Shaping a Minibinder for an Rsd/AlgQ Anti-Sigma Factor

The binder covers a helical surface where nonpolar and aromatic side chains lie among acidic and other polar ones. This surface belongs to the target, an Rsd/AlgQ family anti-sigma factor from Gammaproteobacteria.

Target sequence: MESYMTTNESASDSVAAKSVGYDRRERIETTVSSLIEERQQVLVAYGKLAGLKSFDDVDPDADDTEKKRVRAAEVRTFLQLLMDYTALGHFEIYQRIIEGKERRRAVKEASDRVYPGIAATTDFIVEFNDKYDRFAATEEEMTTFDSDISKIGEVLATRGELEDEILDALQQR

Starting design, a 65-residue minibinder: SEEEEVAEAGEELIERIRELKAELAAEDDEERRREIRSKLGTARALVRRLITDFQRLVQRRIDAL

Predicted starting complex, target first:
């Protein structure tokens, strides 16, 4: 008798999980995939933001107002994705584990080990978001911007490493 | 508990954000797109607040031990 893991599994596993009604493994894989996708979107937006020198990637003939508008839009996009990603990890993964809804010992042990670090990165991310939520690329804002952009990149790298310990534990048999 | 209530509200808002992002990706009418973006902005602001509230509640519980 054929199992639900048939010859077409590789291309449609996550689609089949979503359409069939959830079993535990398929739900976990869907959540992990969603977090990784959100993280990738944040990192792409970060790369655009960190790789932009002042107005270098904007039309060199564009006036100062247009260059500031483009940079402000890139910051706004980054902040939106950053909050989406942070919320997804927090309320769909870490909250469940912290509240004891995860029964697997390896997952609980990884979470206990790394959650304080994840929480510290959350605190920095929220602070960064609040500081730049009305960013207009003013001269005053630019005095701290490059340093803060470098630091949020380090924070994201740290968070990704800590999250991966939990995600690796979630995907073990 | 209060942490569970905040977390449940956060999960609901995350799902709403996901739905609104899918609606935006499928919407071609610019007026409708502006409406969806406005709803996204509201939902994201609420999520940002819930993240902060949850972190503070967890910290207070830890400090009380």

All structures and binding outcomes here come from computation, and none from measurement. Each variant is made from, and compared with, the best design so far, called the parent. Replacements are always in the binder, and target residues are marked as such.

Q: What do E4→L in helix 1 and R44→K in helix 2 do to the starting design?

A: The pair is computed to be strongly unfavorable. In the parent, E4 lies near the like charge of target E99, while R44 rests against target Q80 and forms a salt bridge with target D84. Lysine keeps the positive charge but has less reach, which may matter. The variant cannot be placed reliably on the target, so the cause is uncertain, and the parent stays.

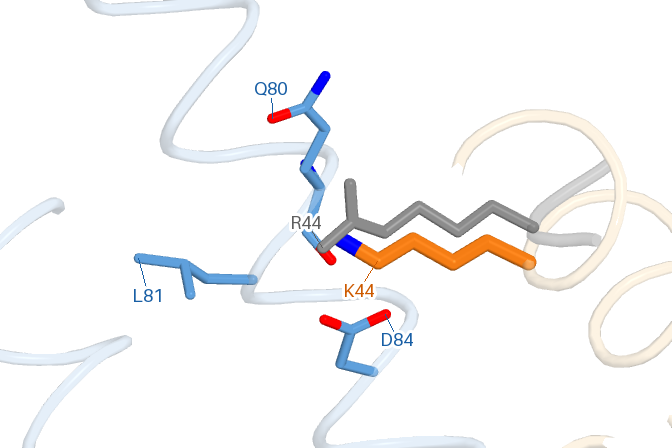
R44→K overlaid on the parent's pose near target Q80, L81 and D84, with the old side chain gray, the new one orange and target residues blue. These views use one predicted model apiece and draw its polar contacts as dashes; the text follows the consensus of the predictions, so the two can differ.

Q: How does a variant with R18→H, K21→Q and L50→Y fare?

A: It is computed to be very unfavorable, with no dependable bound structure. In the parent, R18 only grazes the target, K21 pairs with target E38 and D84, and L50 lies against target F91. Neutral glutamine cannot form the salt bridges of K21, a plausible cost, though the other replacements may contribute.

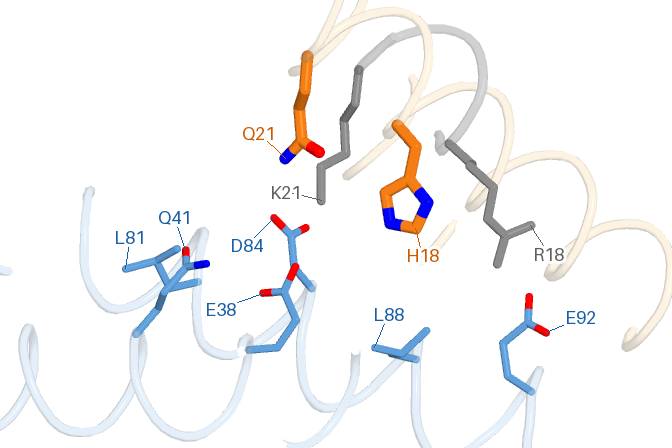
K21→Q and R18→H beside target E38, D84, L88 and E92.

Q: What if helix 2 takes the aromatic replacements R44→Y, L50→F and Q55→Y?

A: The computed effect is unfavorable, and the binder's placement becomes uncertain. Tyrosine cannot reproduce the salt bridge from R44 to target D84. The new rings might also crowd the sites where L50 meets target F91 and Q55 hydrogen-bonds to target Y115, D123 and the A119 backbone.

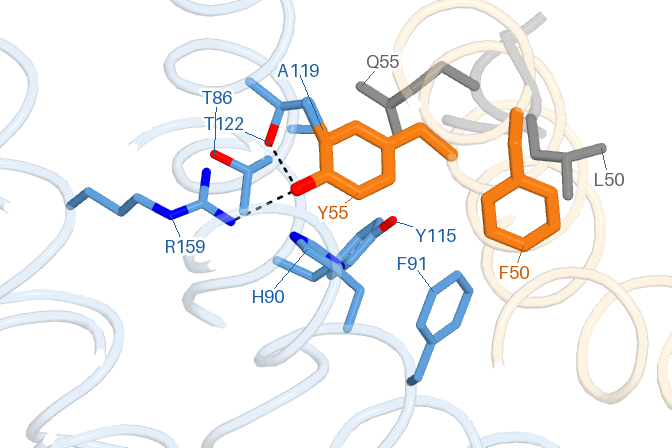
Q55→Y and L50→F among target H90, F91, Y115, A119 and T122.

Q: What follows from E11→Q with D63→A?

A: This variant is computed to be favorable and becomes the parent. E11 simply rests on target F91, whereas Q11 keeps that contact and hydrogen-bonds to the target's F91 backbone and Q95. An amide can donate a hydrogen bond where a carboxylate cannot, which may explain the gain. Position 63 has no lasting contact in either form, but its contribution is not separated.

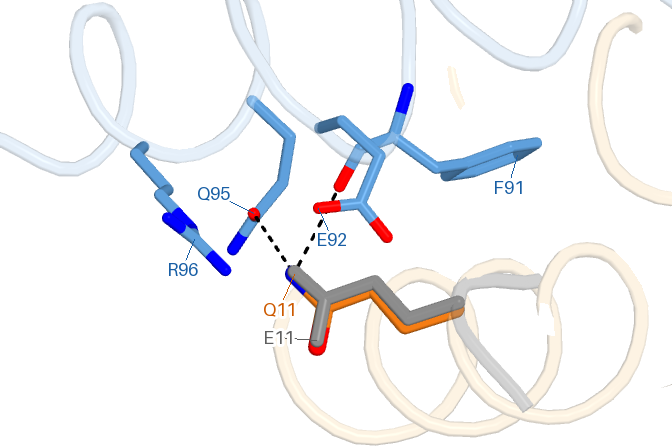
E11→Q with target F91, E92, Q95 and R96.

Q: How do I14→V, R18→F and Q55→V compare with the parent?

A: Together they are computed to be strongly favorable, and all are carried forward. Where R18 only brushes target L88, F18 lies against target E38, D84 and L88. V14 keeps the isoleucine's contacts with target A87, L88 and F91 and adds target E92. V55 gives up glutamine's hydrogen bonds but stays against target H90 and A119.

Elsewhere, K21 settles against target D84, V47 against target F91 and Q59 against target A119. A closer overall fit seems to outweigh the lost hydrogen bonds, although no single replacement can take the credit.

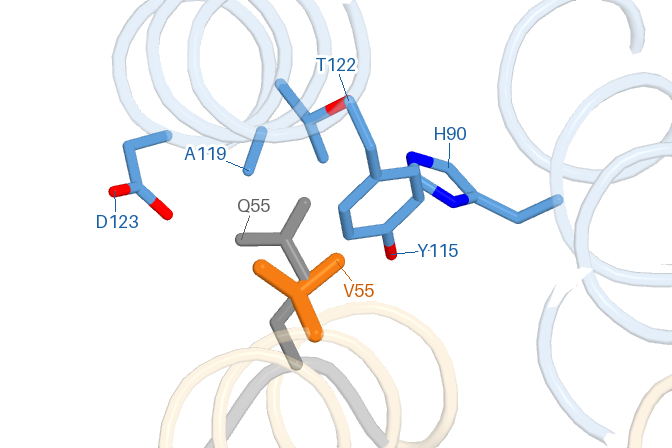
Q55→V near target H90, Y115, A119, T122 and D123.

Q: What about E3→L and R61→Y, near the binder's ends?

A: They are computed to be unfavorable and are left behind. Both original side chains lightly touch target I98, and neither new one holds a contact. F54 gains contact with target H90 and V55 with target T122, so the contacts offer no clear explanation.

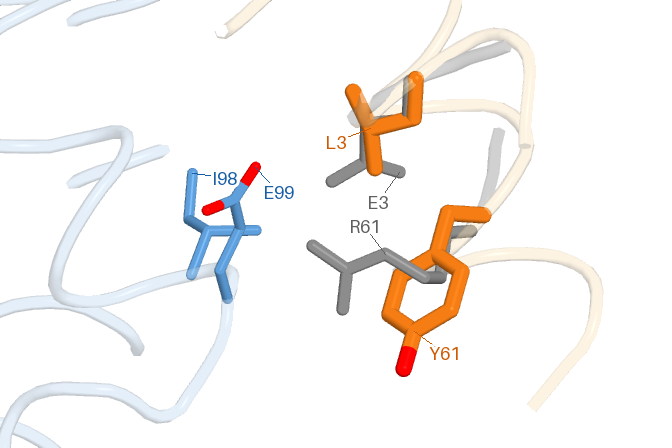
R61→Y and E3→L with target I98 and E99.

Q: What happens when the reversal Q11→E comes with E15→A?

A: The result is computed to be about neutral, so the parent stays. Q11, which only skims the target in this model of the parent, gives way to a glutamate that meets target F91, hydrogen-bonds to target Q95 and forms a salt bridge with target R96. A15 removes a like charge near target E92. These seemingly helpful changes bring no clear net gain.

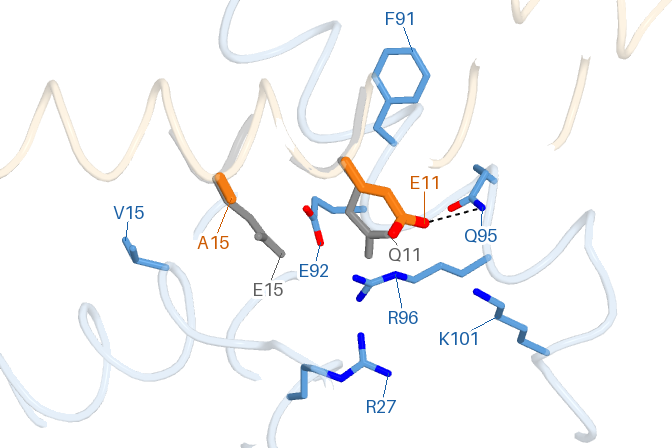
Q11→E and E15→A near target F91, E92, Q95 and R96.

Q: How does the design respond to E4→R and R44→L?

A: This pairing is computed to be strongly unfavorable. R4 makes only faint contact with target E99. L44 still meets target Q80 but loses the salt bridge to target D84. F18 and K21 also lose their packing against that aspartate, and F18 leaves target E38. This suggests that R44 helps seat both binder helices at the acidic patch.

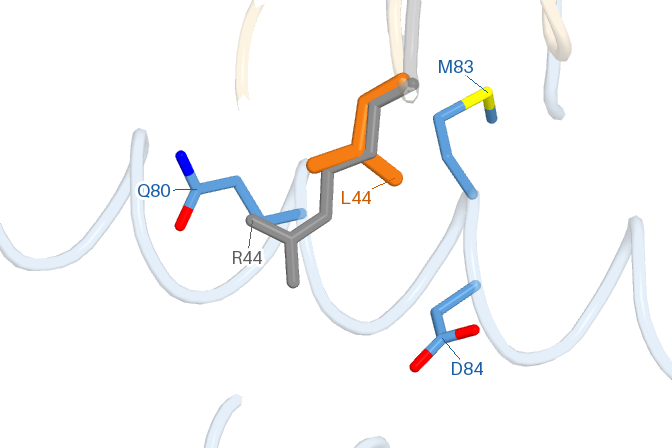
R44→L beside target Q80, M83 and D84.

Q: What comes of E4→Y, V14→N and I51→F?

A: The combination is computed to be highly unfavorable, with no credible bound arrangement. E4 has no regular partner in the parent, but V14 and I51 both cover target A87 and F91. Asparagine would bury a polar group on this nonpolar patch, and phenylalanine may be too bulky. Either could spoil the fit.

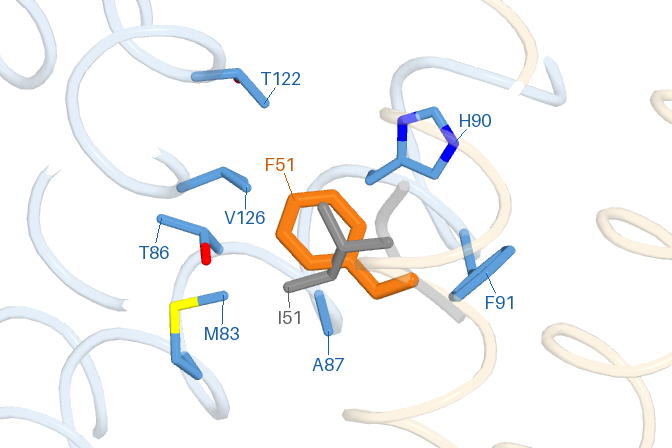
I51→F among target M83, T86, A87, H90 and F91.

Q: Where do Q11→N and R61→I leave the design?

A: They are computed to be unfavorable. N11 hydrogen-bonds to the target's F91 backbone and E92, where Q11 touches lightly, while I61 loses arginine's faint contact with target I98. The contacts do not readily explain the decline, a reminder that new hydrogen bonds need not improve a design.

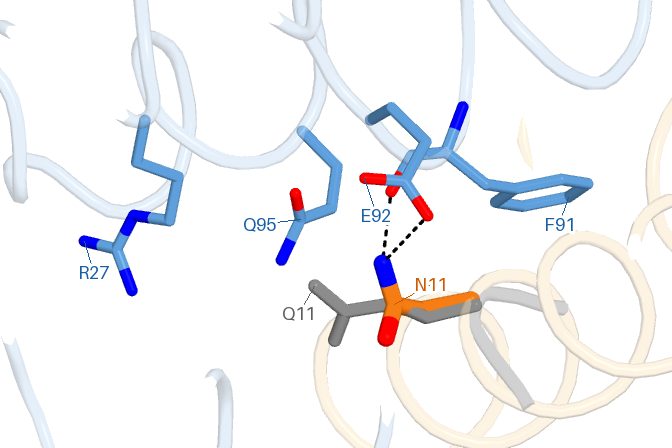
Q11→N with target R27, F91, E92 and Q95.

Q: What if helix 1 receives V6→Y, Q11→Y and K21→H?

A: A strongly unfavorable outcome is computed. Y6, like valine, only grazes target F91, and Y11 leans on target E92. H21 hydrogen-bonds to target D84 in place of lysine's salt bridges to target E38 and D84. Although I62 gains target Y115, F18 loses target D84 and I51 loses target T86. As with K21→Q, removing the charge at position 21 is a likely cost.

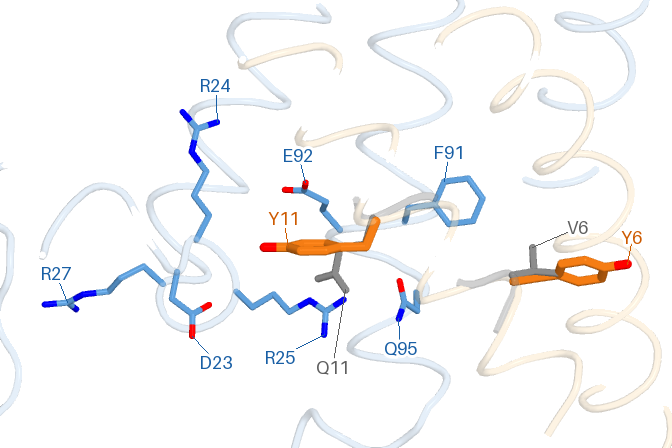
Q11→Y and V6→Y near target R27, F91, E92 and Q95.

Q: What is the effect of A7→N with R61→L?

A: It is computed to be very unfavorable. N7 keeps alanine's contact with target Q95 and adds a hydrogen bond to target E99, but V14 parts from target E92 and position 61 no longer brushes target I98. Position 7 may have little room for a larger side chain, though the contacts hardly explain so large a drop.

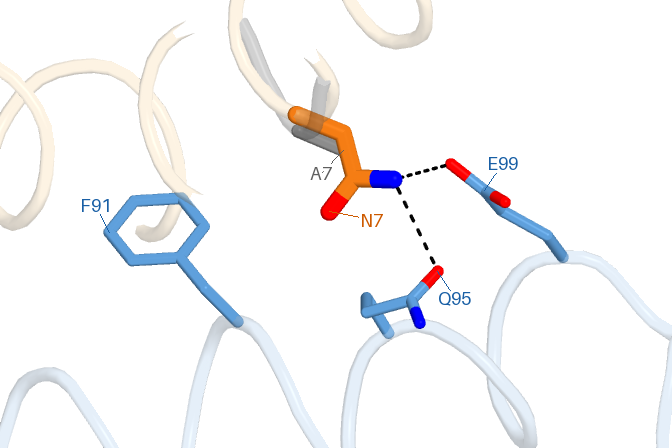
A7→N beside target F91, Q95 and E99.

Q: How do E3→D, A7→L and V47→M work together?

A: The set is computed to be strongly unfavorable. D3 holds no contact, L7 reaches target E99 as well as Q95, and M47 keeps valine's partners, target A87 and F91. F54 and V55 gain contacts, but L50 and I51 lose target F91 and R48 loses target M83. Extra bulk at 7 or 47 may push the neighbors out of position.

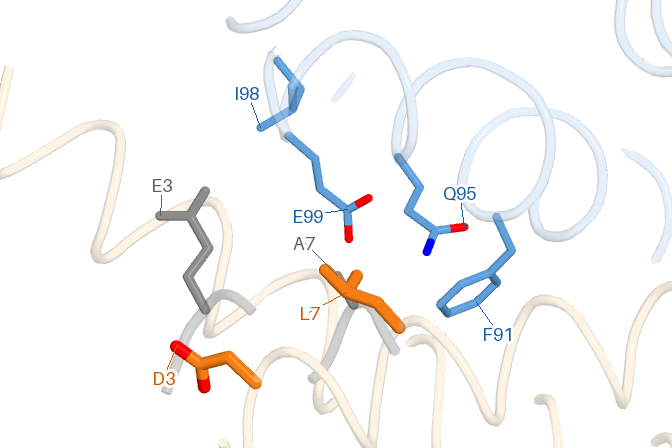
A7→L and E3→D with target F91, Q95, I98 and E99.

Q: What results from R44→I and I51→S?

A: The variant is computed to be highly unfavorable, and its position on the target is unresolved. Isoleucine cannot form the salt bridge to target D84. Serine, small and polar, probably fails to fill the space that I51 occupies against target T86, A87 and F91.

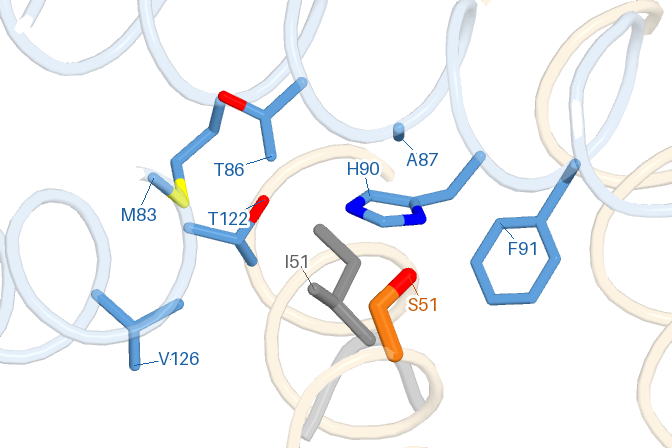
I51→S overlaid on the parent's pose near target T86, A87, H90 and F91.

Q: And A7→L, V14→E and I51→R?

A: These are computed to be strongly unfavorable, leaving no trustworthy model of the complex. Leucine adds bulk beside target Q95, while positions 14 and 51 would bring charges onto target A87 and F91. Stripping water from charged groups is costly, and this nonpolar patch probably offers little in return.

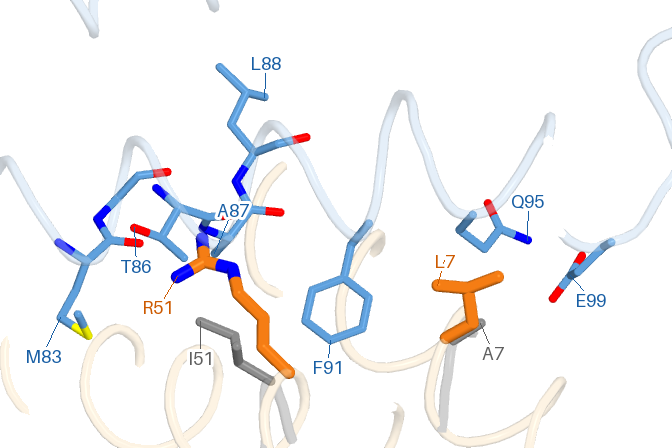
I51→R and A7→L overlaid on the parent's pose near target T86, A87, F91 and Q95.

Q: How does a variant with E3→L, F54→N and I62→M compare?

A: It is computed to be favorable and takes over as parent. N54 stays against target F91 and hydrogen-bonds to target Q95, which phenylalanine only rests on. Flexible M62 settles on target Y115, which isoleucine scarcely reaches, and L3 grazes target Q95. R48 gains target V126 and E15 is no longer close to target E92, though I51 loses target F91 and Q59 loses target A119. Positions 54 and 62 are plausible sources of the gain, but neither is tested alone.

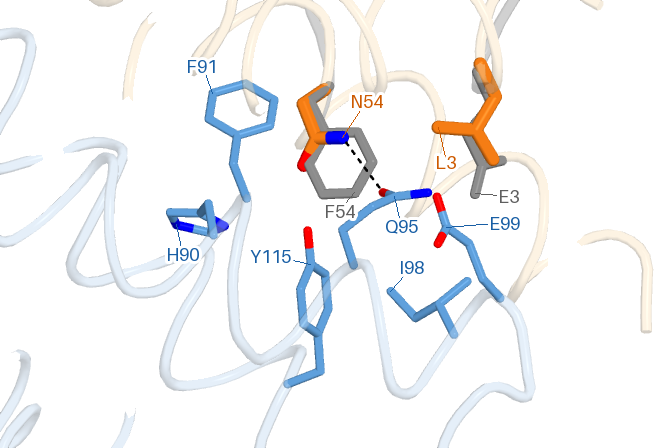
F54→N and E3→L among target H90, F91, Q95 and I98.

Q: What do E8→Q and Q59→R bring?

A: Their computed effect is roughly neutral, and the parent is retained. Position 8 has no steady partner either way. Where Q59 touches lightly, R59 lies against target A119 and forms a salt bridge with target D123, while V55 loses target A119. Gain and loss may cancel.

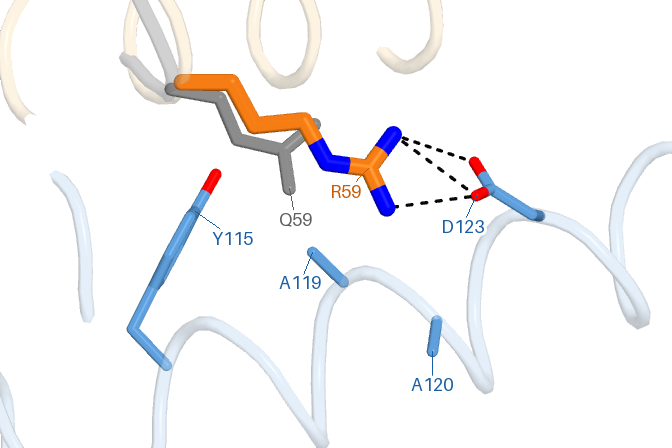
Q59→R beside target Y115, A119, A120 and D123.

Q: What happens with E8→D, R44→V and R48→D?

A: The outcome is computed to be strongly unfavorable. V44 touches target Q80 and M83 but cannot pair with target D84. D48 hydrogen-bonds to target N129, yet puts a negative charge beside target D130, where arginine forms a salt bridge. D8 likewise lies near target E99. Lost attraction and added repulsion probably outweigh the new packing of I51 against target H90 and F91.

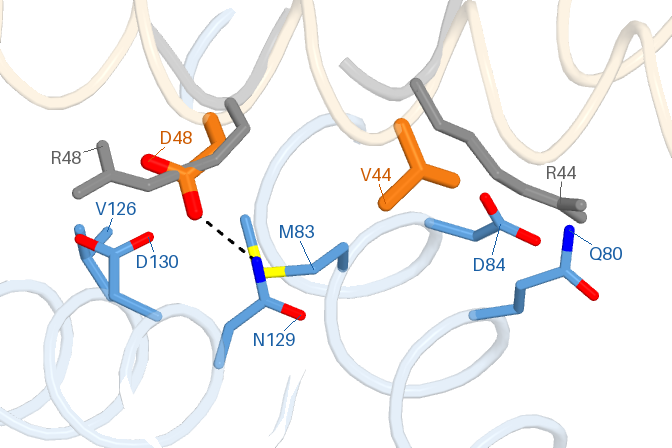
R48→D and R44→V with target Q80, M83, D84, N129 and D130.

The best design overall carries E3→L, E11→Q, I14→V, R18→F, F54→N, Q55→V, I62→M and D63→A. It is computed to be far more favorable than the start, and its interface is predicted with confidence.

Final sequence: SELEEVAEAGQELVERIFELKAELAAEDDEERRREIRSKLGTARALVRRLITDNVRLVQRRMAAL

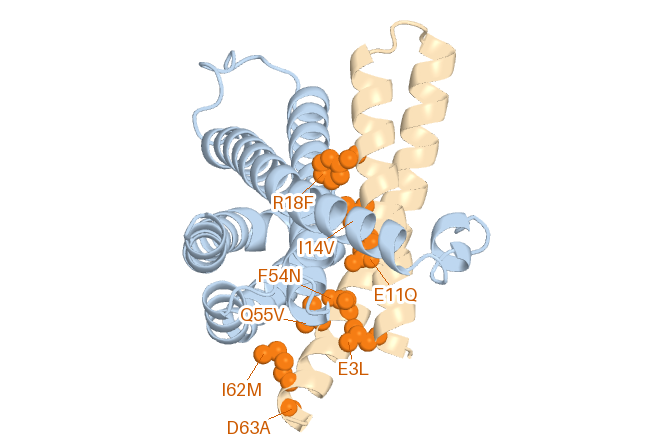
The final complex, with the target pale blue, the binder pale orange and side chains that differ from the start as orange spheres.

Against this target, the predictions favor a compact nonpolar center, with V14, V47, L50 and I51 covering the area around target A87 and F91, and aromatic F18 against target L88. Beside it they favor positive charges: K21 for target E38 and D84, R44 for target D84, and R48 for target D130. Around target F91 and Q95 they favor small A7 and the amides Q11 and N54, while nonpolar V55, V58 and M62 cover the region of target I98, Y115 and A119.

Because replacements come in groups, these preferences are inferences. The predictions argue against removing the positive charges, enlarging position 7, or putting polar, charged or much larger side chains at 14 and 51. Extra hydrogen bonds and salt bridges at the edges do not reliably improve predicted binding, so the nonpolar center and the charge pairs beside it are the features to preserve.